A tryptophan, set between two cysteines, was the most distinctive residue of the site on the target, a glutaredoxin domain-containing protein from Perkinsus. The binder was a 68-residue miniprotein with two strands and two helices.

Target sequence: MSLFPSDTDDEMKALKGASLDEVITARDCVIFSTPACGWCIKAKRFLTEDLMVRCNFYSLHDSPLLARDLINKTGMRTVPNIYIKGRHVGGYDELQKIYRKCRSGDPVDTDQPICDFMARGHDAVLKASE

Starting binder: DEDIVEIVFAENNGKSADLFIISINPKKTSKEEIKKIIKYLYEKYKEQGLSEELIIKILKELIDKLLQ

In silico complex, binder last:
Amino acid sequence: MSLFPSDTDDEMKALKGASLDEVITARDCVIFSTPACGWCIKAKRFLTEDLMVRCNFYSLHDSPLLARDLINKTGMRTVPNIYIKGRHVGGYDELQKIYRKCRSGDPVDTDQPICDFMARGHDAVLKASE
Amino acid sequence: DEDIVEIVFAENNGKSADLFIISINPKKTSKEEIKKIIKYLYEKYKEQGLSEELIIKILKELIDKLLQ
């Protein structure tokens, strides 16, 4: 059994103590999590394994002030809580709903940067094959 | 505002987990009350599937903060 299946990724550890806005903008994809969050793991696997894009955990367990700021900013008291390209996606269900609309060619205009991000992995493979 | 120590944990609720922030003022909380909170967190982390080693690490960090 993994000790830290959804703890803060190593590349995000330098951001401990940073403001919420700094964490949200430091990487293209951030999943706010806790150390044993199964749906956080499912969200990260979907993004990194299925879509082949990079996405980072930031665990809230030792960051209570940031957790309060996140709840106040988003109105969500749950994890996973996902930001892509600085835009609030929401949780796992919201991520899946946006992805389905991106795939069907019918995303809302404001989700287009999220759609572009989620397509990067496959786009990079296609471009390399040309 | 004072020496309040907080920890965040989550409890699974279907397709997400609810966040809880536990706040302890060590100047206003007896050692017996602190022991009960530590036991509660231990049981909750165990229910969530955390390994014993990780649970002990988290709780030791909390206890160290409370003793400051």

All structures and binding effects described here were predicted by computation, and none was measured. At each step a script mutated the template, meaning the best design so far. Target residues are labelled as such, and all others belong to the binder.

## Step 1: Position 18

Asp18 to Glu, in the second strand, left the ranking about level. Both acids only grazed target Arg77 and Thr78, so the longer side chain apparently found little more to hold. The starting design remained the template.

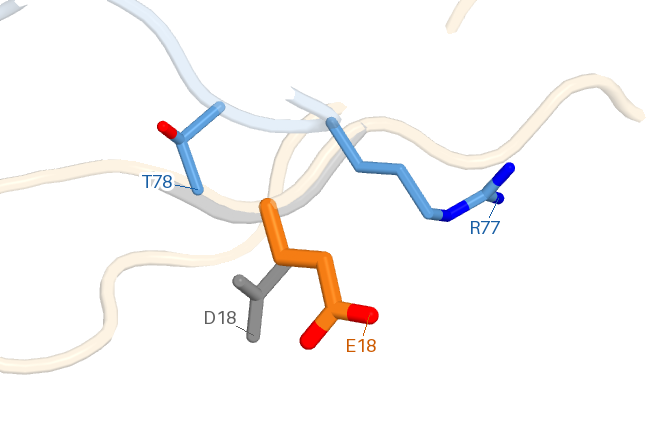
Asp18 to Glu beside target Arg77 and Thr78, with the old side chain in gray, the new one in orange and target residues in blue. Each close-up shows one of several predicted models, with close polar atoms joined by dashes; the discussion ignores those that don't recur across predictions.

## Step 2: Positions 13 and 17

Asn13 to Gln with Ala17 to Asp made no appreciable difference in silico, and neither was kept. Loop residue 13 lost its faint contact with target Thr78. In the second strand, Asp17 rested against target Cys37 and preserved the hydrogen bond to target Val79. That bond joined backbone to backbone, so it did not require alanine.

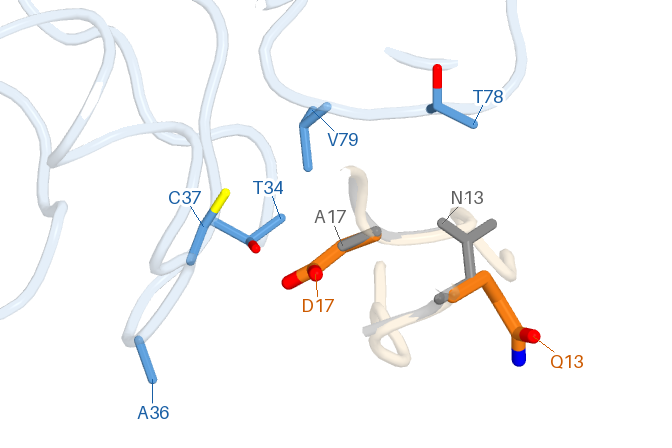
Ala17 to Asp and Asn13 to Gln, with target Thr34, Ala36, Cys37, Thr78 and Val79.

## Step 3: Position 2

With Glu2 to Asn, predicted affinity was essentially unchanged, and the template stood. Neither residue made lasting contact with the target from this loop near the binder's N-terminus, which probably explains why removing the charge mattered so little.

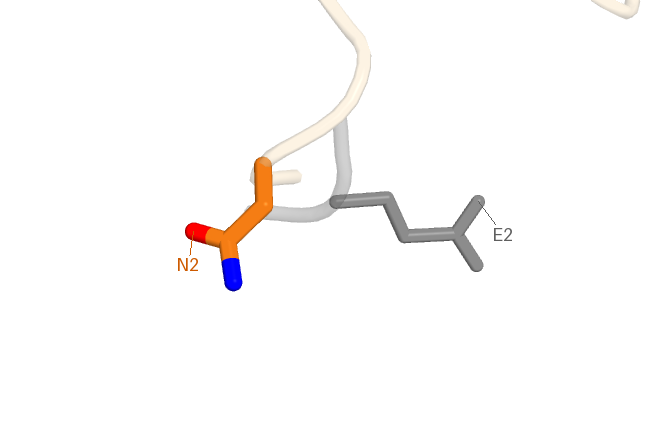
Glu2 to Asn, with no target residue near enough to be drawn.

## Step 4: Positions 16 and 50

Ser16 to Gly together with Leu50 to Met ranked higher and became the template. Both positions lay in loops. Ser16 had leaned on target Thr78, whereas Gly16 lightly brushed target Trp39, Val79 and Pro80. Met50 covered target Ala36 as the leucine had, and Leu54 gained contact with target Pro35. Glycine allows unusual backbone angles and methionine is flexible, so either might have eased the fit, but their effects were not separated.

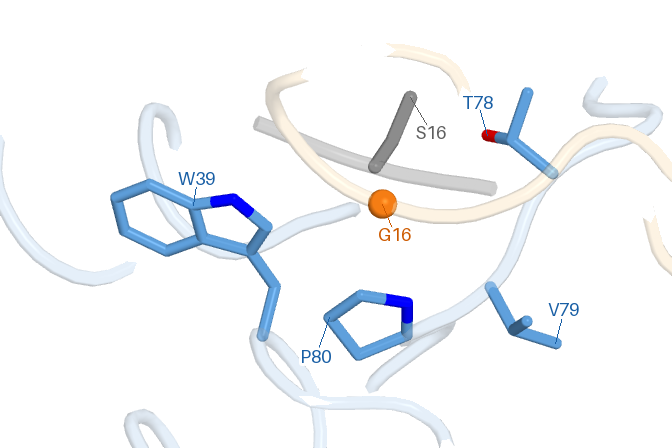
Ser16 to Gly, with target Trp39, Thr78, Val79 and Pro80.

## Step 5: Positions 6 and 23

Glu6 to Met plus Ser23 to Arg decreased predicted affinity and was discarded. In the first strand, Met6 lay against target Pro64 and Leu65 but could not replace the glutamate's salt bridge to target Arg68. In the second, Arg23 put a positive charge near that same arginine, which the serine had hardly touched. Val8 also lost its packing and backbone hydrogen bond with target His61. Trading attraction for repulsion was a plausible cause, though neither mutation was tested alone.

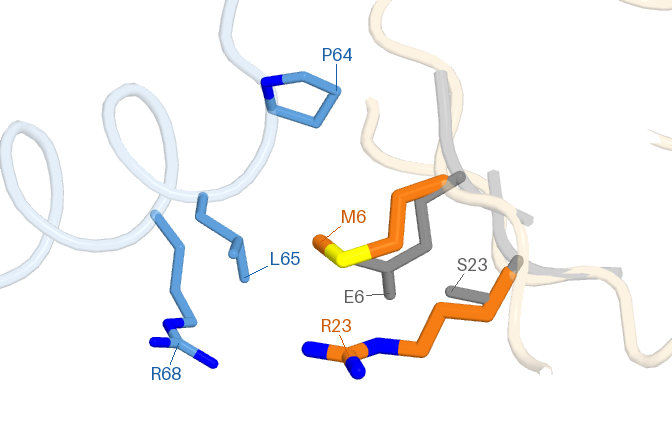
Glu6 to Met and Ser23 to Arg, with target Pro64, Leu65 and Arg68.

## Step 6: Position 19

Leu19 to Val performed on a par with the template and was not adopted. From the second strand, valine reached the same target residues, Leu60, Arg77, Thr78 and Val79, and kept the backbone hydrogen bond to target Arg77. Elsewhere some packing was gained, while Val8 lost its backbone bond to target His61. A smaller branched hydrocarbon seemed sufficient for this patch.

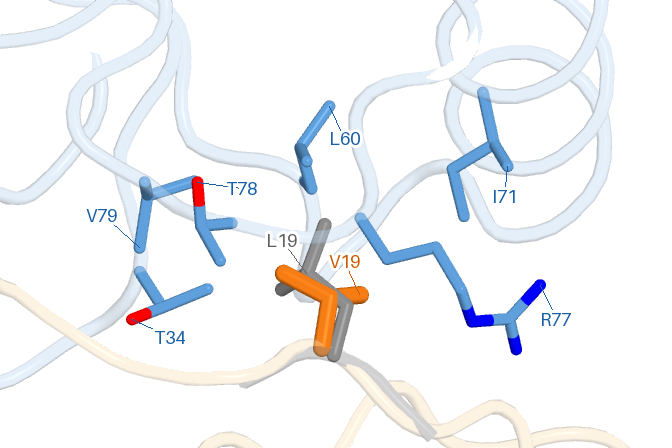
Leu19 to Val among target Thr34, Leu60, Ile71, Arg77, Thr78 and Val79.

## Step 7: Positions 21 and 54

The variant carrying Ile21 to Asp and Leu54 to Phe ranked far lower and was dropped. Ile21, in the second strand, had lain against target Arg68, but Asp21 made no stable contact despite its complementary charge. In the second helix, Phe54 met target Pro5 in place of target Phe4 and Pro35. Lost nonpolar packing at either position could have contributed, since even arginine offers a hydrocarbon stem to pack against.

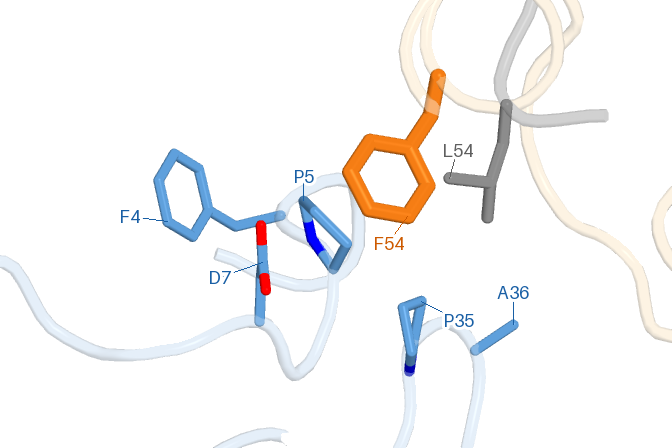
Leu54 to Phe, with target Phe4, Pro5, Asp7, Pro35 and Ala36.

## Step 8: Positions 7 and 17

Ile7 to Leu combined with Ala17 to Trp underperformed in silico, leaving the template in place. First-strand residue 7 stayed in marginal contact with target His61. Trp17 kept the backbone bond to target Val79 and spread over target Ala36, Cys37 and Trp39, but the hydrogen bond from the Gly14 backbone to target Trp39 disappeared. The bulky ring may have disturbed the neighbouring loop, although Leu7 could also have played a part.

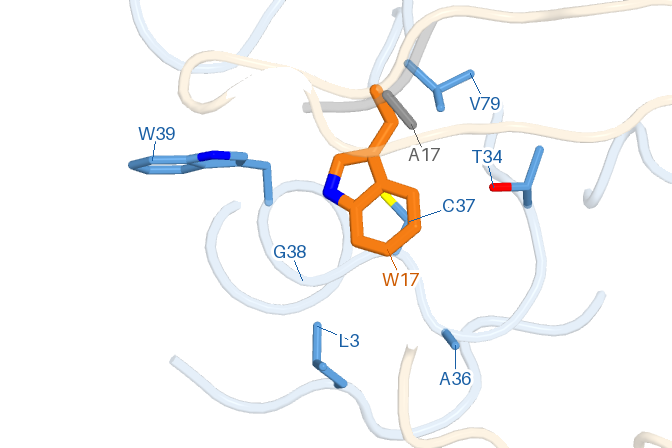
Ala17 to Trp, with target residues including Ala36, Cys37, Trp39 and Val79.

## Step 9: Position 21

Ile21 to Leu was expected to give a weaker binder and was set aside. Leucine still touched target Arg68 and also reached target Pro64, so the contacts did not explain the decline. One possibility is that isoleucine, which branches close to the backbone, suited the strand better.

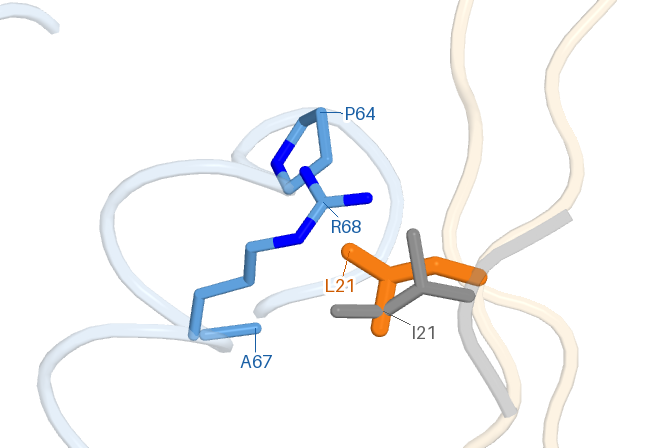
Ile21 to Leu beside target Pro64, Ala67 and Arg68.

## Step 10: Positions 8 and 21

Predicted affinity fell steeply when Val8 to Leu accompanied Ile21 to Leu, and the pair was rejected. Val8, in the first strand, had nestled among target Leu60, His61 and Pro64, with a backbone hydrogen bond to the histidine. Leu8 retained only the contact with target Leu60, while Leu21 behaved as before. The drop exceeded that of step 9, suggesting that the longer side chain at position 8 fitted poorly.

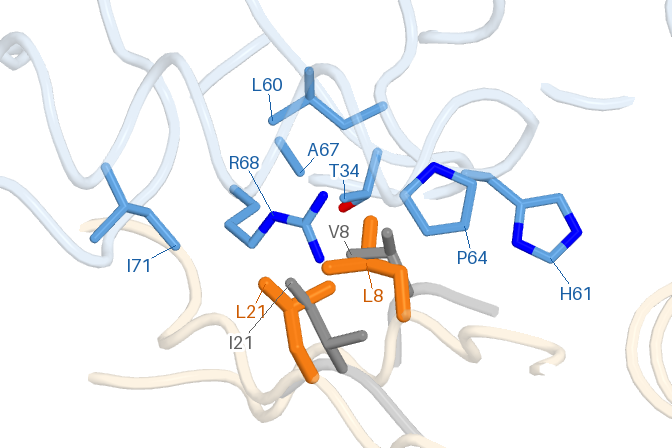
Val8 to Leu and Ile21 to Leu, with target residues including Leu60, His61, Pro64 and Arg68.

## Step 11: Positions 8 and 19

Val8 to Ile with Leu19 to Lys ranked far below the template, which was retained. The variant could not be placed reliably on the target, so its contacts were unknown. Both original residues had packed against target Leu60, and burying a lysine there would probably be costly, but the extra bulk at position 8 might also have mattered.

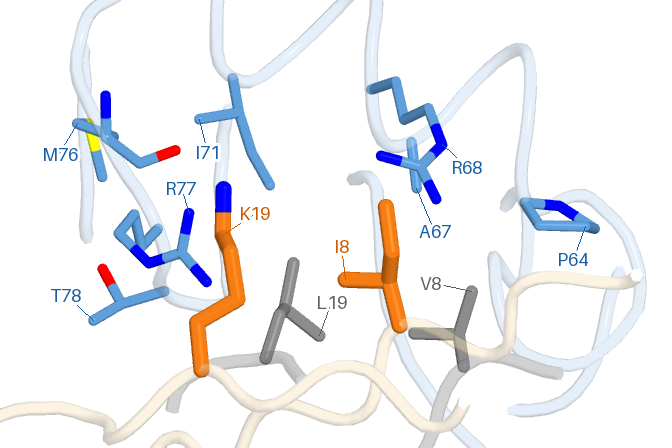
Leu19 to Lys and Val8 to Ile, laid onto the earlier design's pose, near target Pro64, Ala67, Ile71 and Arg77.

## Step 12: Position 19

On its own, Leu19 to Gly sharply decreased predicted affinity and was not kept. No trustworthy bound arrangement emerged. Glycine has no side chain to cover target Leu60 and Val79, and it tends to destabilize strands. Given that valine had been tolerated, the position appeared to need some nonpolar bulk, though not necessarily leucine.

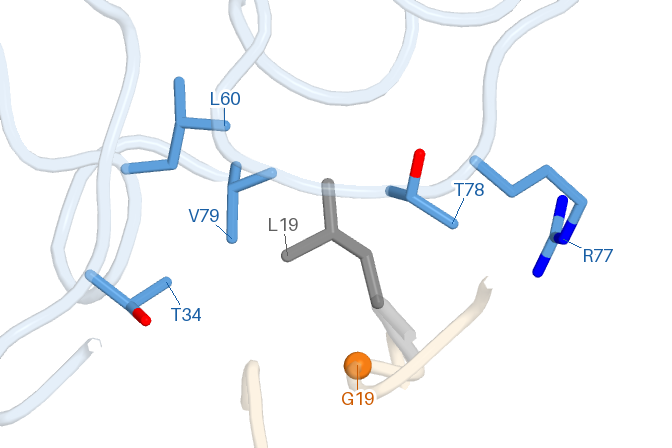
Leu19 to Gly, laid onto the earlier design's pose, with target Thr34, Leu60, Arg77, Thr78 and Val79.

## Step 13: Positions 13 and 53

Asn13 to Lys and Glu53 to Lys together ranked about the same as the template and did not replace it. Neither lysine, in the loop or the second helix, engaged the target steadily, although Lys15 gained contact with target Trp39. These peripheral positions seemed tolerant of added positive charge.

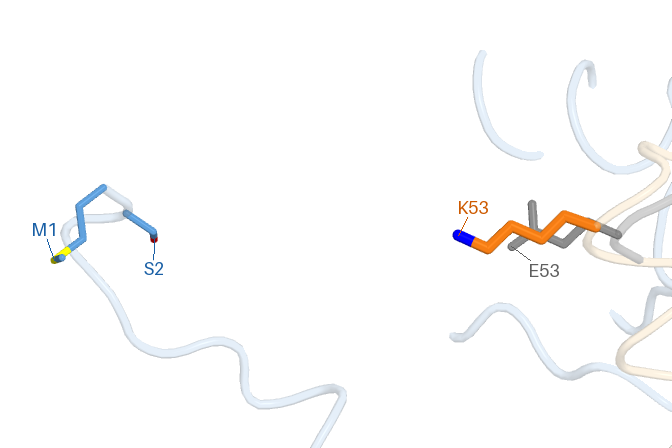
Glu53 to Lys, with target Met1 and Ser2.

## Step 14: Positions 8 and 19

Val8 to Lys paired with Leu19 to Ile underperformed by a wide margin in silico and was abandoned. The modelled placement was too uncertain for contacts to be read. A long, charged residue in the valine's snug spot by target Leu60 and Pro64 seemed the likelier cause, but Ile19 was never tested alone.

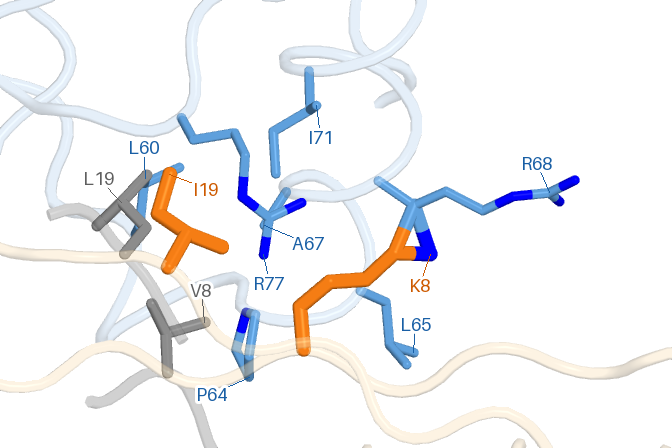
Leu19 to Ile and Val8 to Lys, with target residues including Leu60, Pro64, Ile71 and Arg77.

## Step 15: Positions 10 and 18

Ala10 to Gly with Asp18 to Glu increased predicted affinity, and both were carried forward. In the first strand, Gly10 gave up most of the alanine's contact with target Thr34, while Glu18 still only skimmed target Arg77 and Thr78. The gains lay elsewhere: Val8 reached target Ala67, Leu19 reached target Ile71, and Asn12 formed a hydrogen bond to the backbone of target Ala36. Meanwhile Leu54 parted from target Pro35, and Lys57 from target Phe4.

Glu18 had been neutral in step 1, hinting that removing the methyl group at position 10 let the strands settle better. That earlier test used a different template, however, so a joint effect remained possible.

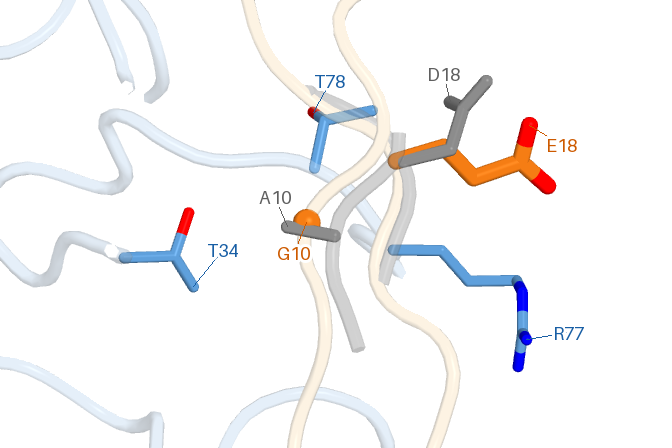
Asp18 to Glu and Ala10 to Gly, with target Thr34, Arg77 and Thr78.

## Step 16: Positions 17 and 54

Ala17 to Ser plus Leu54 to Lys ranked lower than the new template and was discarded. Ser17 maintained the backbone bond to target Val79, while Lys54 stayed on target Phe4 but lost target Leu3. The bond from Asn12 to target Ala36 also vanished, as did the packing of Tyr45 against target Pro35. Either mutation might have loosened the hold on that target loop.

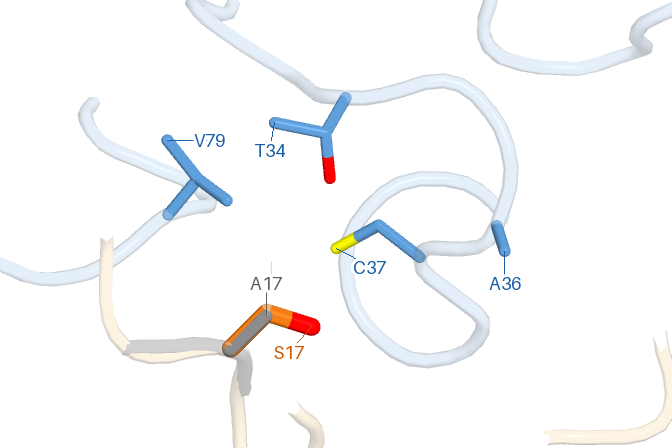
Ala17 to Ser, with target Thr34, Ala36, Cys37 and Val79.

## Step 17: Positions 7 and 17

With Ile7 to Asn and Ala17 to Val, the design was expected to be a much weaker binder, so the template stood. Asn7 brushed target Asp62 as well as target His61. Val17 kept its backbone bond and added packing against target Cys37 and Val79. Although Glu61 gained a hydrogen bond to target His61, Asn12 lost its bond to target Ala36, and Tyr45 and Met50 both left target Pro35. Valine may have crowded that loop, or asparagine may have weakened the binder's first strand.

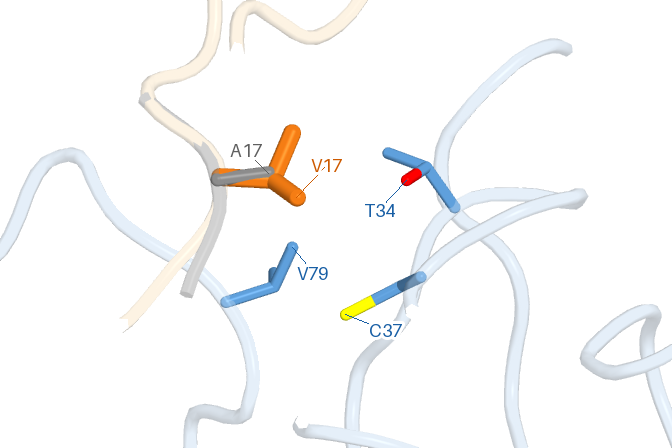
Ala17 to Val beside target Thr34, Cys37 and Val79.

## Step 18: Positions 15 and 48

Lys15 to Ile alongside Gln48 to Asn lowered predicted affinity and was not adopted. The loop lysine had formed a salt bridge with target Asp93, whereas isoleucine made only glancing contact with target Trp39, Pro80 and Asp93. In the first helix, residue 48 lost a faint touch on target Pro35 and stayed near target Ala36. The missing charge pair was the more obvious explanation, though it was not isolated.

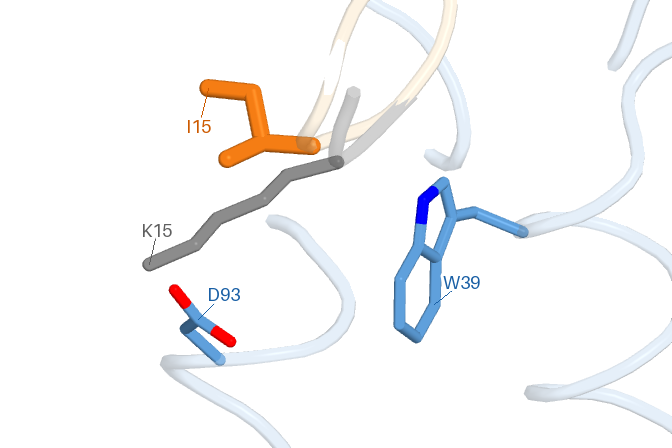
Lys15 to Ile, with target Trp39 and Asp93.

## Step 19: Position 54

Leu54 to Glu outperformed the template in silico and replaced it. Glutamate remained against target Phe4, lost target Leu3 and formed no new salt bridge, so the contacts did not account for the gain. It may have suited a partly exposed position, or steadied the second helix by pairing with Lys57 one turn away.

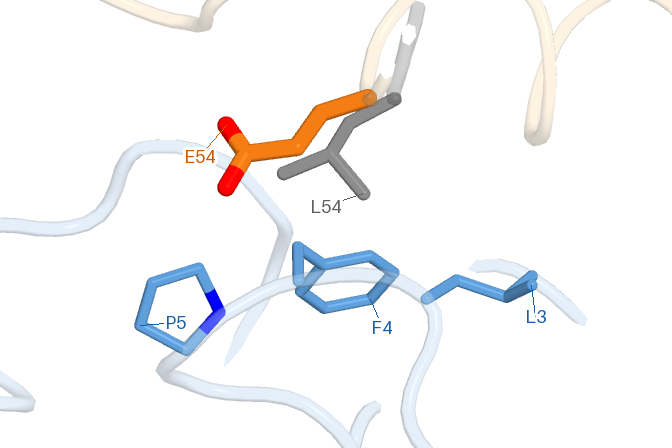
Leu54 to Glu beside target Leu3, Phe4 and Pro5.

## The resulting design

The best design came from step 19 and carried Ala10 to Gly, Ser16 to Gly, Asp18 to Glu, Leu50 to Met and Leu54 to Glu. It ranked far higher than the starting binder, and its interface was predicted with confidence.

Final binder: DEDIVEIVFGENNGKGAELFIISINPKKTSKEEIKKIIKYLYEKYKEQGMSEEEIIKILKELIDKLLQ

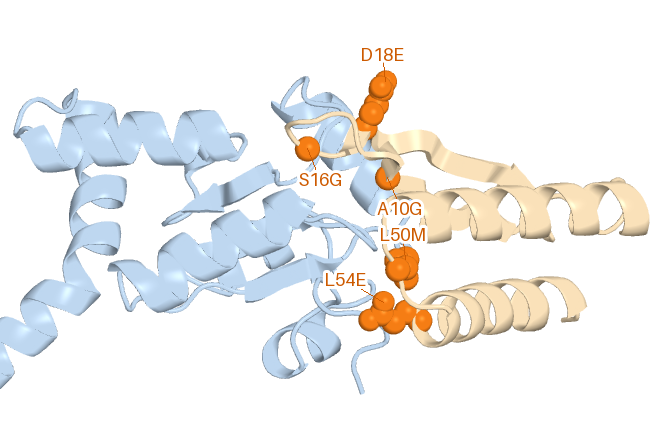
The whole final complex, with the target in pale blue, the binder in pale orange and side chains that differ from the start as orange spheres.

## What the predictions favored

The modelled interface rested on two strands, with backbone hydrogen bonds from Val8, Ala17 and Leu19 to target His61, Val79 and Arg77, respectively. The predictions favored compact nonpolar side chains along them: valine at 8 and leucine or valine at 19 around target Leu60, and isoleucine at 21 against target Arg68. Complementary charges flanked this core, with Glu6 facing target Arg68 and Lys15 facing target Asp93.

Farther out, the Gly14 backbone bonded to target Trp39, while Asn12, Tyr45 and Met50 held the target's Pro35 and Ala36 loop. The second helix covered target Leu3 and Phe4, with glutamate preferred over leucine at 54. Glycines at 10 and 16 were also favored, each as part of a paired change.

The clearest things to avoid were glycine at 19 and leucine at 21. Paired mutations also argued against larger or charged residues at 8, lysine at 19, aspartate at 21, a positive charge beside target Arg68, and the loss of either salt bridge. At 17, alanine sufficed and aspartate was tolerated, whereas variants carrying serine, valine or tryptophan ranked lower, even when the new side chain touched more of the target.